# Pairing a strand and covering a hydrophobic patch

How could one small protein satisfy both the polar backbone of a β-strand and the greasy side chains beside it? That was the problem posed by this site on a glycosyltransferase subfamily 4-like N-terminal domain-containing protein from the Parcubacteria group. The structures and outcomes here were all computed rather than measured, so every verdict on binding rests on a predicted interface.

The target sequence was: MKIAIFHDYFRVMGGAEKLVLIMAKNLNADIVTSEINPEILKDEEFKDINIIPLGKLSKFSHLLPNICMKRFSKCDFSNKYKLFIFSGNFSIYAAEKHKPNIWYCHTPLRGLYDLKNEK

The starting design, a 94-residue minibinder, was: NILEKLLKEFEKEYGVDLVLRFESDSDDNEATITVEIKIPKDKDGEKYYSFMFKADWYDPDPGDPDDILDDPEFVKIFLKVMKIAVEEYKKELQ

Folding the sequences together gives this model.
């Protein structure tokens, strides 16, 4: 099955980024992300993974949420993959156009979350 | 369905509690399953961390709502994603 994992961005390698990398390797999935720090791509962990950035690395971190939301809302990979996995709070803005999908939410004890009721 | 059977096996294998919720919206022909994975933090089970996975799909036939949940390939991938998340979280607790 062709799988894409959508992750907000790769600016630093935190716990969420490491988890996405492990998932991509285990599922043989491509990664779609708003942007990626080129220094991260030097890591050997990425050598066999197809990563698709939606745009250039942002210089101003305070604009990052709006940039991510716009990029994910506009992209369309629905004809290239059979299943979509979302990691993060901004990648889910692609969810309406990319189904079936699985959203991984790190929020503990969170109540039920209905993605289609949020715009 | 096949997913529910395998989720009970997952609970035993990983020592976690699963809370499932299924939702369907006939207006949009969409369906959702939410799986909360509760991982105990102490031996009394009073404190836990949880992960939430939410799967969304088109369901154009509300009289037969579980076609993707009966797909062995989808179920395999969903369980694998859950497995990876739980295993990586348990490594961080050490």
């Amino acid at each position: 099955m062709k799988i894409a994992i959508f992750h907000d961005y790769f600016r630093v390698m935190g716990g969420a980024e490491k988890l996405v990398l492990i998932m991509a390797k285990n599922l043989n999935a491509d990664i779609v992300t708003s942007e990626i720090n080129p220094e991260i791509l030097k890591d050997e962990e990425f050598k066999d993974i197809n990563i698709i950035p939606l745009g250039k690395l942002s210089k101003f971190s305070h604009l990052l949420p709006n940039i991510c939301m716009k990029r994910f809302s506009k992209c369309d990979f629905s004809n290239k993959y059979k299943l979509f996995i979302f990691s993060g709070n901004f990648s889910i803005y692609a969810a309406e156009k990319h189904k079936p999908n699985i959203w991984y939410c790190h929020t503990p004890l969170r109540g039920l979350y209905d993605l289609k009721n949020e715009k | 369905n096949i997913l529910e059977k395998l989720l009970k096996e997952f609970e035993k294998e990983y020592g976690v509690d699963l809370v499932l919720r299924f939702e369907s919206d006939s207006d949009d022909n969409e369906a959702t399953i939410t799986v909360e994975i509760k991982i105990p933090k102490d031996k009394d089970g009073e404190k836990y961390y949880s992960f939430m996975f939410k799967a969304d799909w088109y369901d154009p036939d509300p009289g037969d709502p579980d076609d993707i949940l009966d797909d062995p390939e989808f179920v395999k991938i969903f369980l694998k994603v859950m497995k990876i998340a739980v295993e990586e979280y348990k490594k961080e607790l050490q």

The binder's third strand paired with the target's N101, W103 and C105 through backbone hydrogen bonds. Its third helix lay across a largely hydrophobic surface that included the target's I3, L19, I22, M23, L27, L83 and I102. A script chose mutations in the binder, and each candidate was built on the running best and compared with it.

## The end of the paired strand

We began with D56T, which against the running best was predicted to win on binding. Position 56, on the third strand, kept its backbone hydrogen bond to the target's N101. The pose shifted, with binder E30 now packing against the target's K99 while binder Y58 let go of it. Threonine is uncharged and favors strands more than aspartate does, which may have helped the pairing. D56T was carried forward.

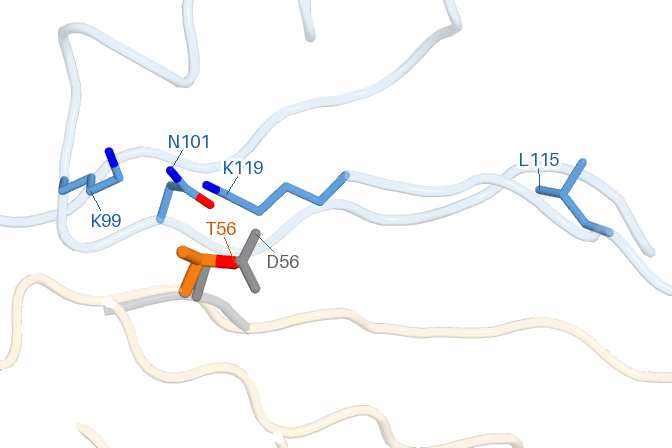
D56T is shown with target K99 and N101; in the close-ups, the old side chain is gray, the new one orange and target residues blue. These views use one predicted model apiece and draw its polar contacts as dashes; the text follows the consensus of the predictions, so the two can differ.

Had T56I gone ahead, the running best would have been the better binder, by prediction. The pose moved, but the backbone bond to the target's N101 survived, so the contacts offered little explanation. Isoleucine is β-branched like threonine, which suggested that small size or the hydroxyl mattered too. Threonine stayed.

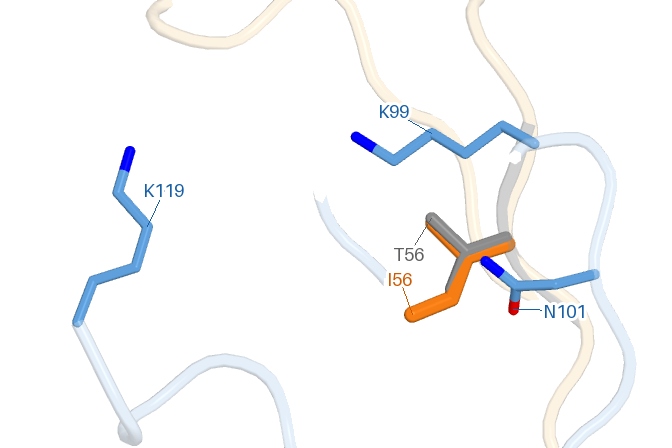
T56I is shown with target K99, N101 and K119.

## The third helix and its surroundings

With I84G in place, the modelled binder held the target less well. On the third helix, isoleucine had rested against the target's I22, M23 and N26, whereas glycine only grazed the target's L19. The loss of hydrophobic cover probably explained the result, and glycine's flexibility may also have loosened the helix. The mutation was dropped.

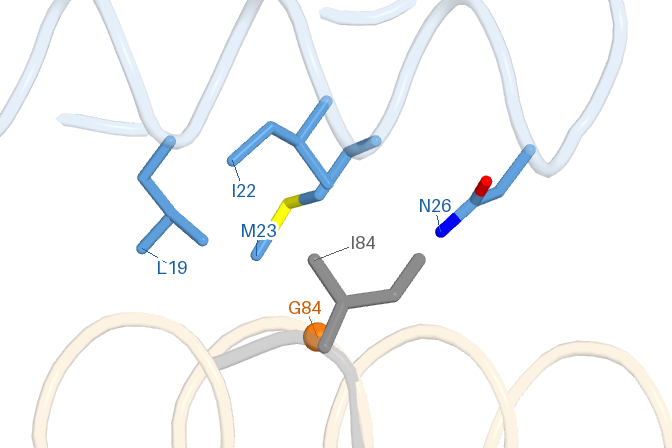
I84G is shown with target L19, I22, M23 and N26.

What F78Y produced was essentially unaltered predicted binding. Either ring packed from the third helix onto the target's I102. In a shifted pose, binder K80 reached the target's N26, while binder F53 lost touch with the target's I102. The added hydroxyl seemed to be tolerated without earning anything, and phenylalanine was retained.

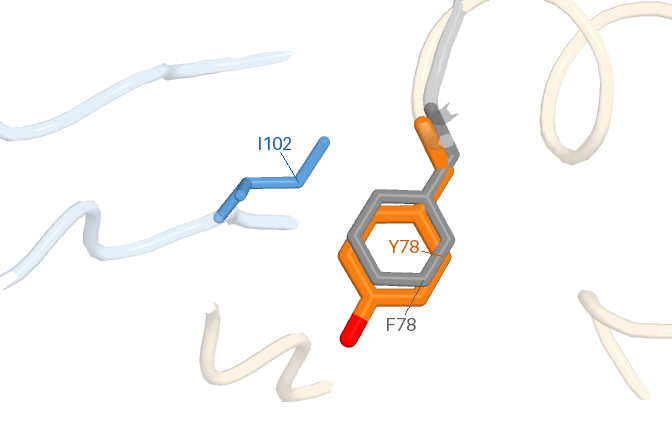
F78Y is shown with target I102.

Against the running best, E92D came out as a predicted tie. Near the end of the third helix, neither acid made a lasting contact with the target, although the pose moved. Shortening a side chain that had no partner apparently cost little, and the change was not kept.

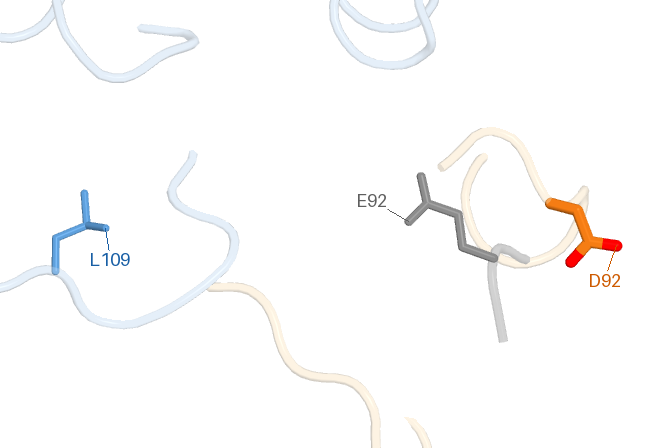
E92D is shown with target L109.

## Where strand and helix meet the target

Had F51L gone ahead, it would have roughly matched the running best in computed binding. Leucine on the third strand packed against the target's Y104, as phenylalanine had, though binder F53 lost its contact with the target's I102. Hydrophobic contact seemed sufficient here, with or without a ring. We continued with phenylalanine.

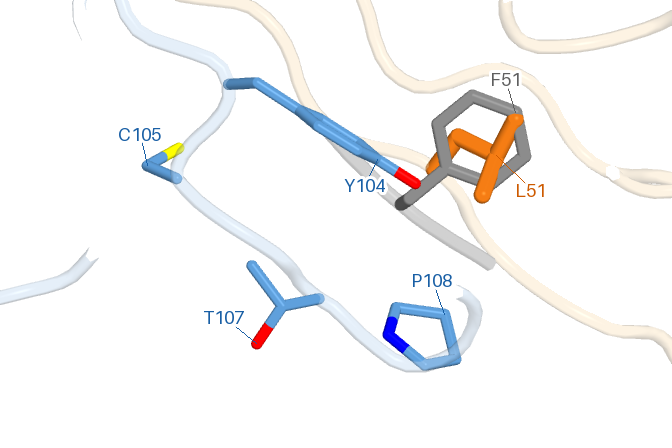
F51L is shown with target Y104, C105, T107 and P108.

With V81K in place, the binder was predicted to bind far worse. Valine had sat on the target's M23, in the middle of the helix's contact face. With lysine, the complex could not be modelled reliably, so there were no new contacts to interpret. A reasonable inference was that this hydrophobic spot could not accommodate a long, charged side chain. Valine remained.

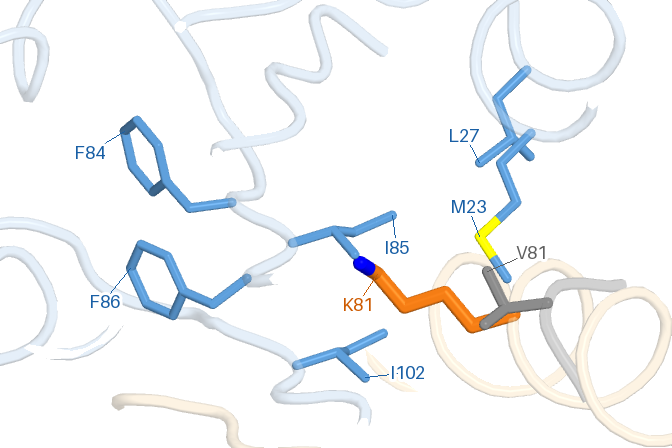
V81K, laid onto the earlier design's pose, is shown with target M23, L27, I85 and I102.

What F53P produced was much weaker predicted binding. Phenylalanine had reached from the third strand to the target's I102 and Y104; proline merely brushed these and W103. Its neighbor, binder M52, lost both its backbone bond and its packing with the target's C105.

The shifted pose brought binder V81 against the target's I102 and Y104, and binder Y58 replaced E30 in packing on the target's K99, but that did not compensate. Proline fits strands poorly, so it probably disturbed the pairing as well as removing a large hydrophobic side chain. It was set aside.

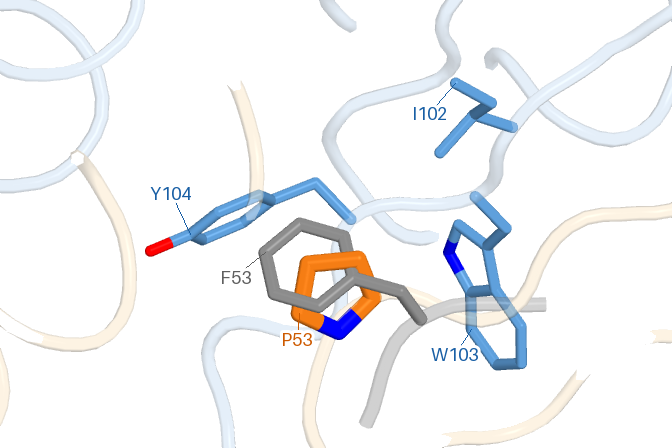
F53P is shown with target I102, W103 and Y104.

## Along the third strand

The next candidate combined Y49I, A55M and T56L, and against the running best it was predicted to lose heavily. Binder Y49 had hydrogen-bonded to the backbone of the target's P108 and packed against P108 and G111. Isoleucine, shorter and lacking a hydroxyl, held no steady contact.

Methionine at 55 only skimmed the target's N101 and I102, as alanine had. Leucine at 56 kept the backbone bond and packed on the target's K99, while binder E30 lost that packing. The missing tyrosine was a plausible cause, but the three effects could not be separated. None was kept.

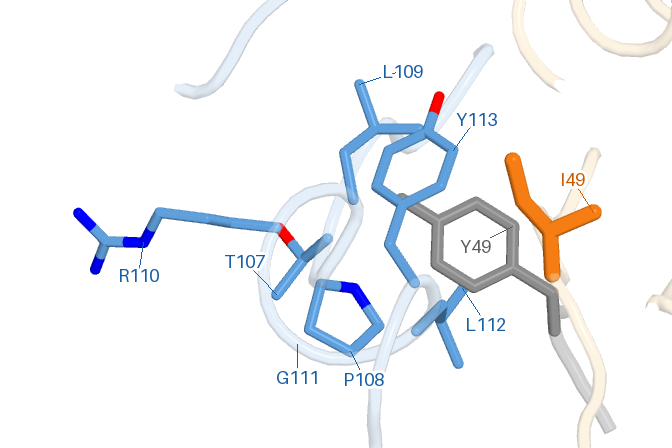
Y49I is shown with target T107, P108, L109 and G111.

Had Y49V, K54W and A55H gone ahead together, the running best would have been by far the better predicted binder. Valine at 49 gave up the tyrosine's contacts and only brushed the target's Y104 and L109, while histidine at 55 hardly reached the target's N101. In the shifted pose, the backbone bonds from binder position 54 to the target's W103 and from binder T56 to its N101 were both gone. The strand seemed to have partly peeled away, though no single mutation could be blamed. All three were discarded.

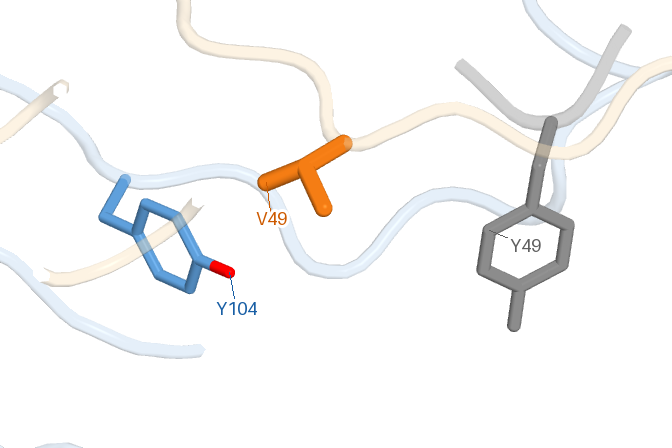
Y49V is shown with target Y104, with the old binder laid onto the new pose.

## Across the helix face and strand edge

With A85G in place, the modelled binder bound about as well as before. Alanine on the third helix had made only glancing contact with the target's L19, M23 and Y104, and glycine made none that lasted. The pose shifted and binder V81 slipped off the target's M23, yet the methyl group seemed to matter little overall. Alanine stayed.

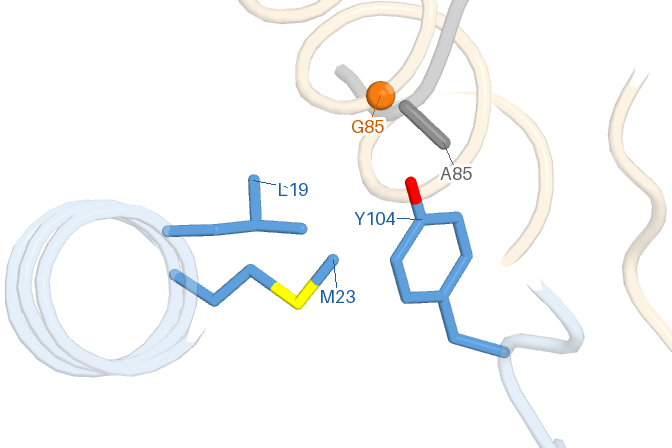
A85G is shown with target L19, M23 and Y104.

What T56Y produced was weaker predicted binding. Tyrosine preserved the backbone bond to the target's N101 and added packing against it, but the pose moved and binder F53 came off the target's I102. Taken with the isoleucine result, this suggested that the end of the strand preferred something small and polar; a hydroxyl on a large ring was no substitute. Threonine was kept.

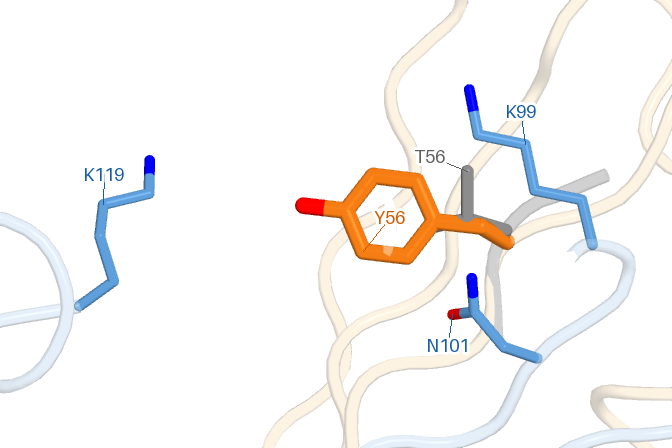
T56Y is shown with target K99, N101 and K119.

Against the running best, I77V was expected to tie. Isoleucine, early in the third helix, had touched the target's M1, I3 and L83. In a shifted pose, valine exchanged M1 for the target's L27, and binder M52 stopped packing on the target's C105. The patch seemed to accept a smaller branched side chain, but the running best was unchanged.

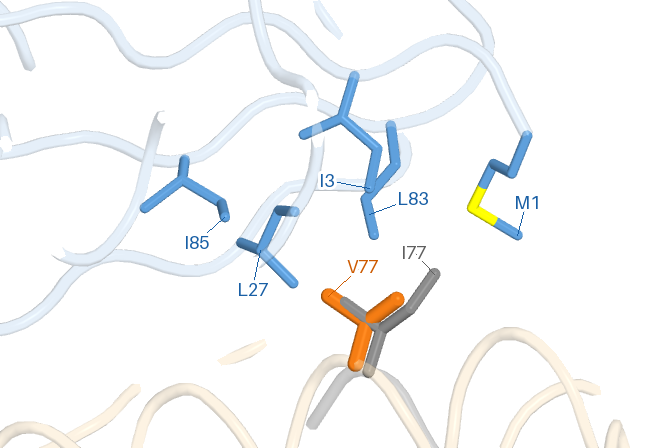
I77V is shown with target M1, I3, L27 and L83.

Had E88N gone ahead, it would have been about even with the running best in predicted binding. Glutamate had lain against the target's L19 and I22; the shorter asparagine reached only L19. The pose moved, and binder K80 picked up the target's N26. The negative charge at this end of the helix appeared dispensable. Without a gain, glutamate stayed.

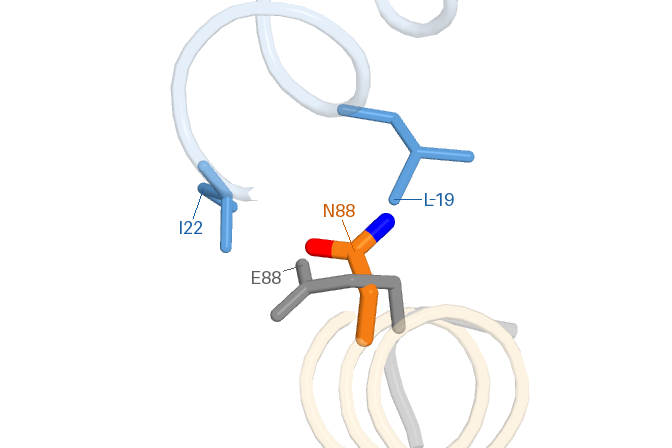
E88N is shown with target L19 and I22.

With K54Q in place, the binder was predicted to bind better. Lysine, in the middle of the paired strand, had made a backbone hydrogen bond to the target's W103. Glutamine kept it and also packed against that tryptophan. As the pose shifted, binder V81 gained the target's I102, while binder E30 gave up its packing on the target's K99. A neutral amide may have settled against the indole more readily than a charged, flexible lysine. K54Q joined D56T in the running best.

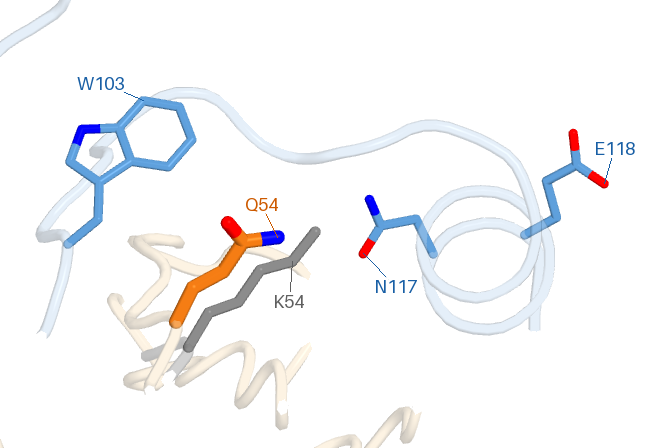
K54Q is shown with target W103, N117 and E118.

## The helix over the hydrophobic patch

What I84L produced was little change in computed binding. In the running best, isoleucine now touched the target's M23 and N26, and leucine extended that to I22. Binder E30 regained packing on the target's K99, but binder F53 left the target's M23, and binder K80 lost a hydrogen bond to the backbone of the target's N26. Unlike glycine, leucine preserved the hydrophobic bulk, which probably explained the tie. This candidate was not adopted.

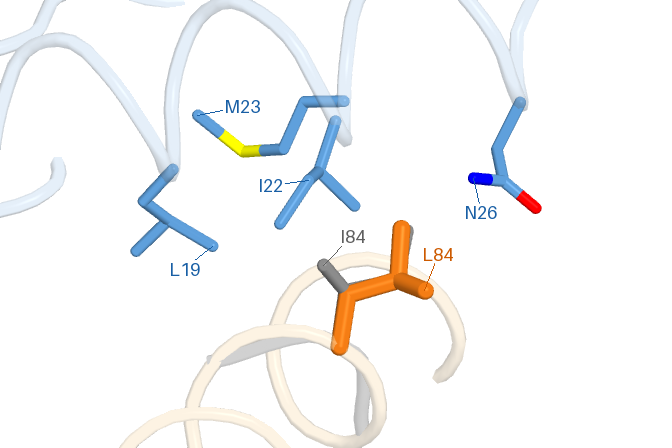
I84L is shown with target L19, I22, M23 and N26.

Against the running best, I77T was also a predicted draw. Isoleucine had been touching the target's I3, L27 and L83, and threonine held on to L27 and L83. As with valine, a smaller β-branched residue seemed adequate, even a partly polar one. Isoleucine was retained.

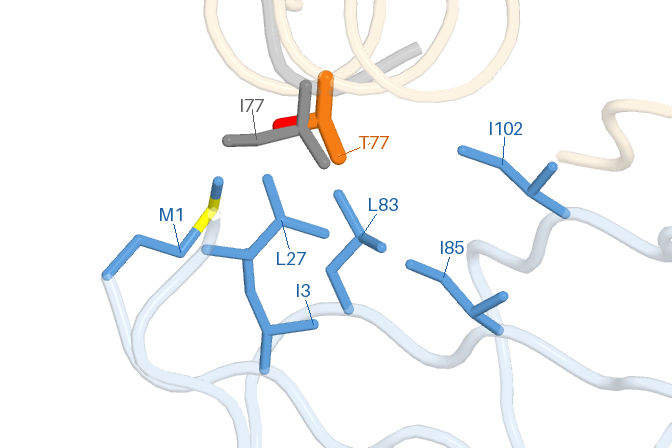
I77T is shown with target I3, L27 and L83.

Had we taken F78L, I84L and Y89N together, the prediction was that the running best would be outperformed, and so all three were carried forward. On the third helix, leucine at 78 kept the contact with the target's I102, and leucine at 84 added the target's I22 to M23 and N26. Asparagine at 89 hydrogen-bonded to the target's Y104, as tyrosine had.

Meanwhile, binder K80 lost its bond to the target's N26 backbone, and binder V81 left the target's I102. The contacts did not clearly explain the gain. I84L alone had tied and the other two were never isolated, so the credit belonged to the combination.

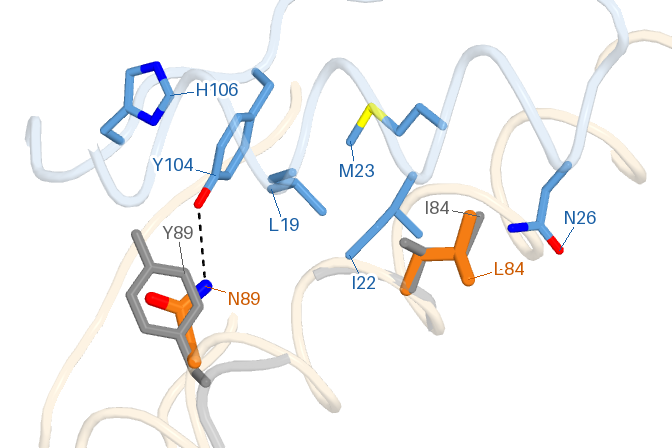
I84L and Y89N are shown with target I22, M23, N26 and Y104.

## What the target asked of a binder

That candidate was the overall best, carrying K54Q, D56T, F78L, I84L and Y89N. It was predicted to bind far better than the starting design, with a confidently modelled interface.

Its sequence was: NILEKLLKEFEKEYGVDLVLRFESDSDDNEATITVEIKIPKDKDGEKYYSFMFQATWYDPDPGDPDDILDDPEFVKILLKVMKLAVEENKKELQ

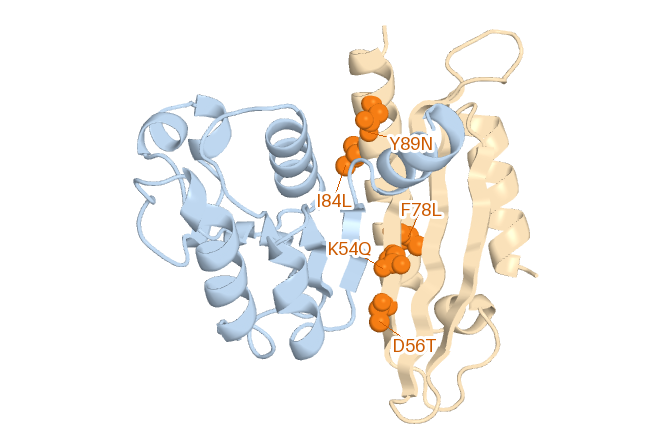
The final complex is shown with the target pale blue, the binder pale orange and side chains that differ from the start as orange spheres.

The predictions favored, first, an intact strand pairing, with binder positions 52, 54 and 56 bonded to the backbone of the target's C105, W103 and N101. Neutral polar side chains did best here: glutamine at 54 and the small threonine at 56. On the strand's other face, they favored phenylalanine at 53 against the target's I102 and Y104, and either phenylalanine or leucine at 51. Binder Y49 looked worth keeping, although it was only replaced in combinations.

On the helix, they favored valine at 81 and isoleucine or leucine at 84, over the target's M23 and its neighbors. Leucine at 78 and asparagine at 89 were supported as part of a set, while binder positions 77, 85, 88 and 92 tolerated the smaller residues tried. The changes to avoid, by these predictions, were proline at 53, lysine at 81, glycine at 84, and larger, more hydrophobic residues at 56.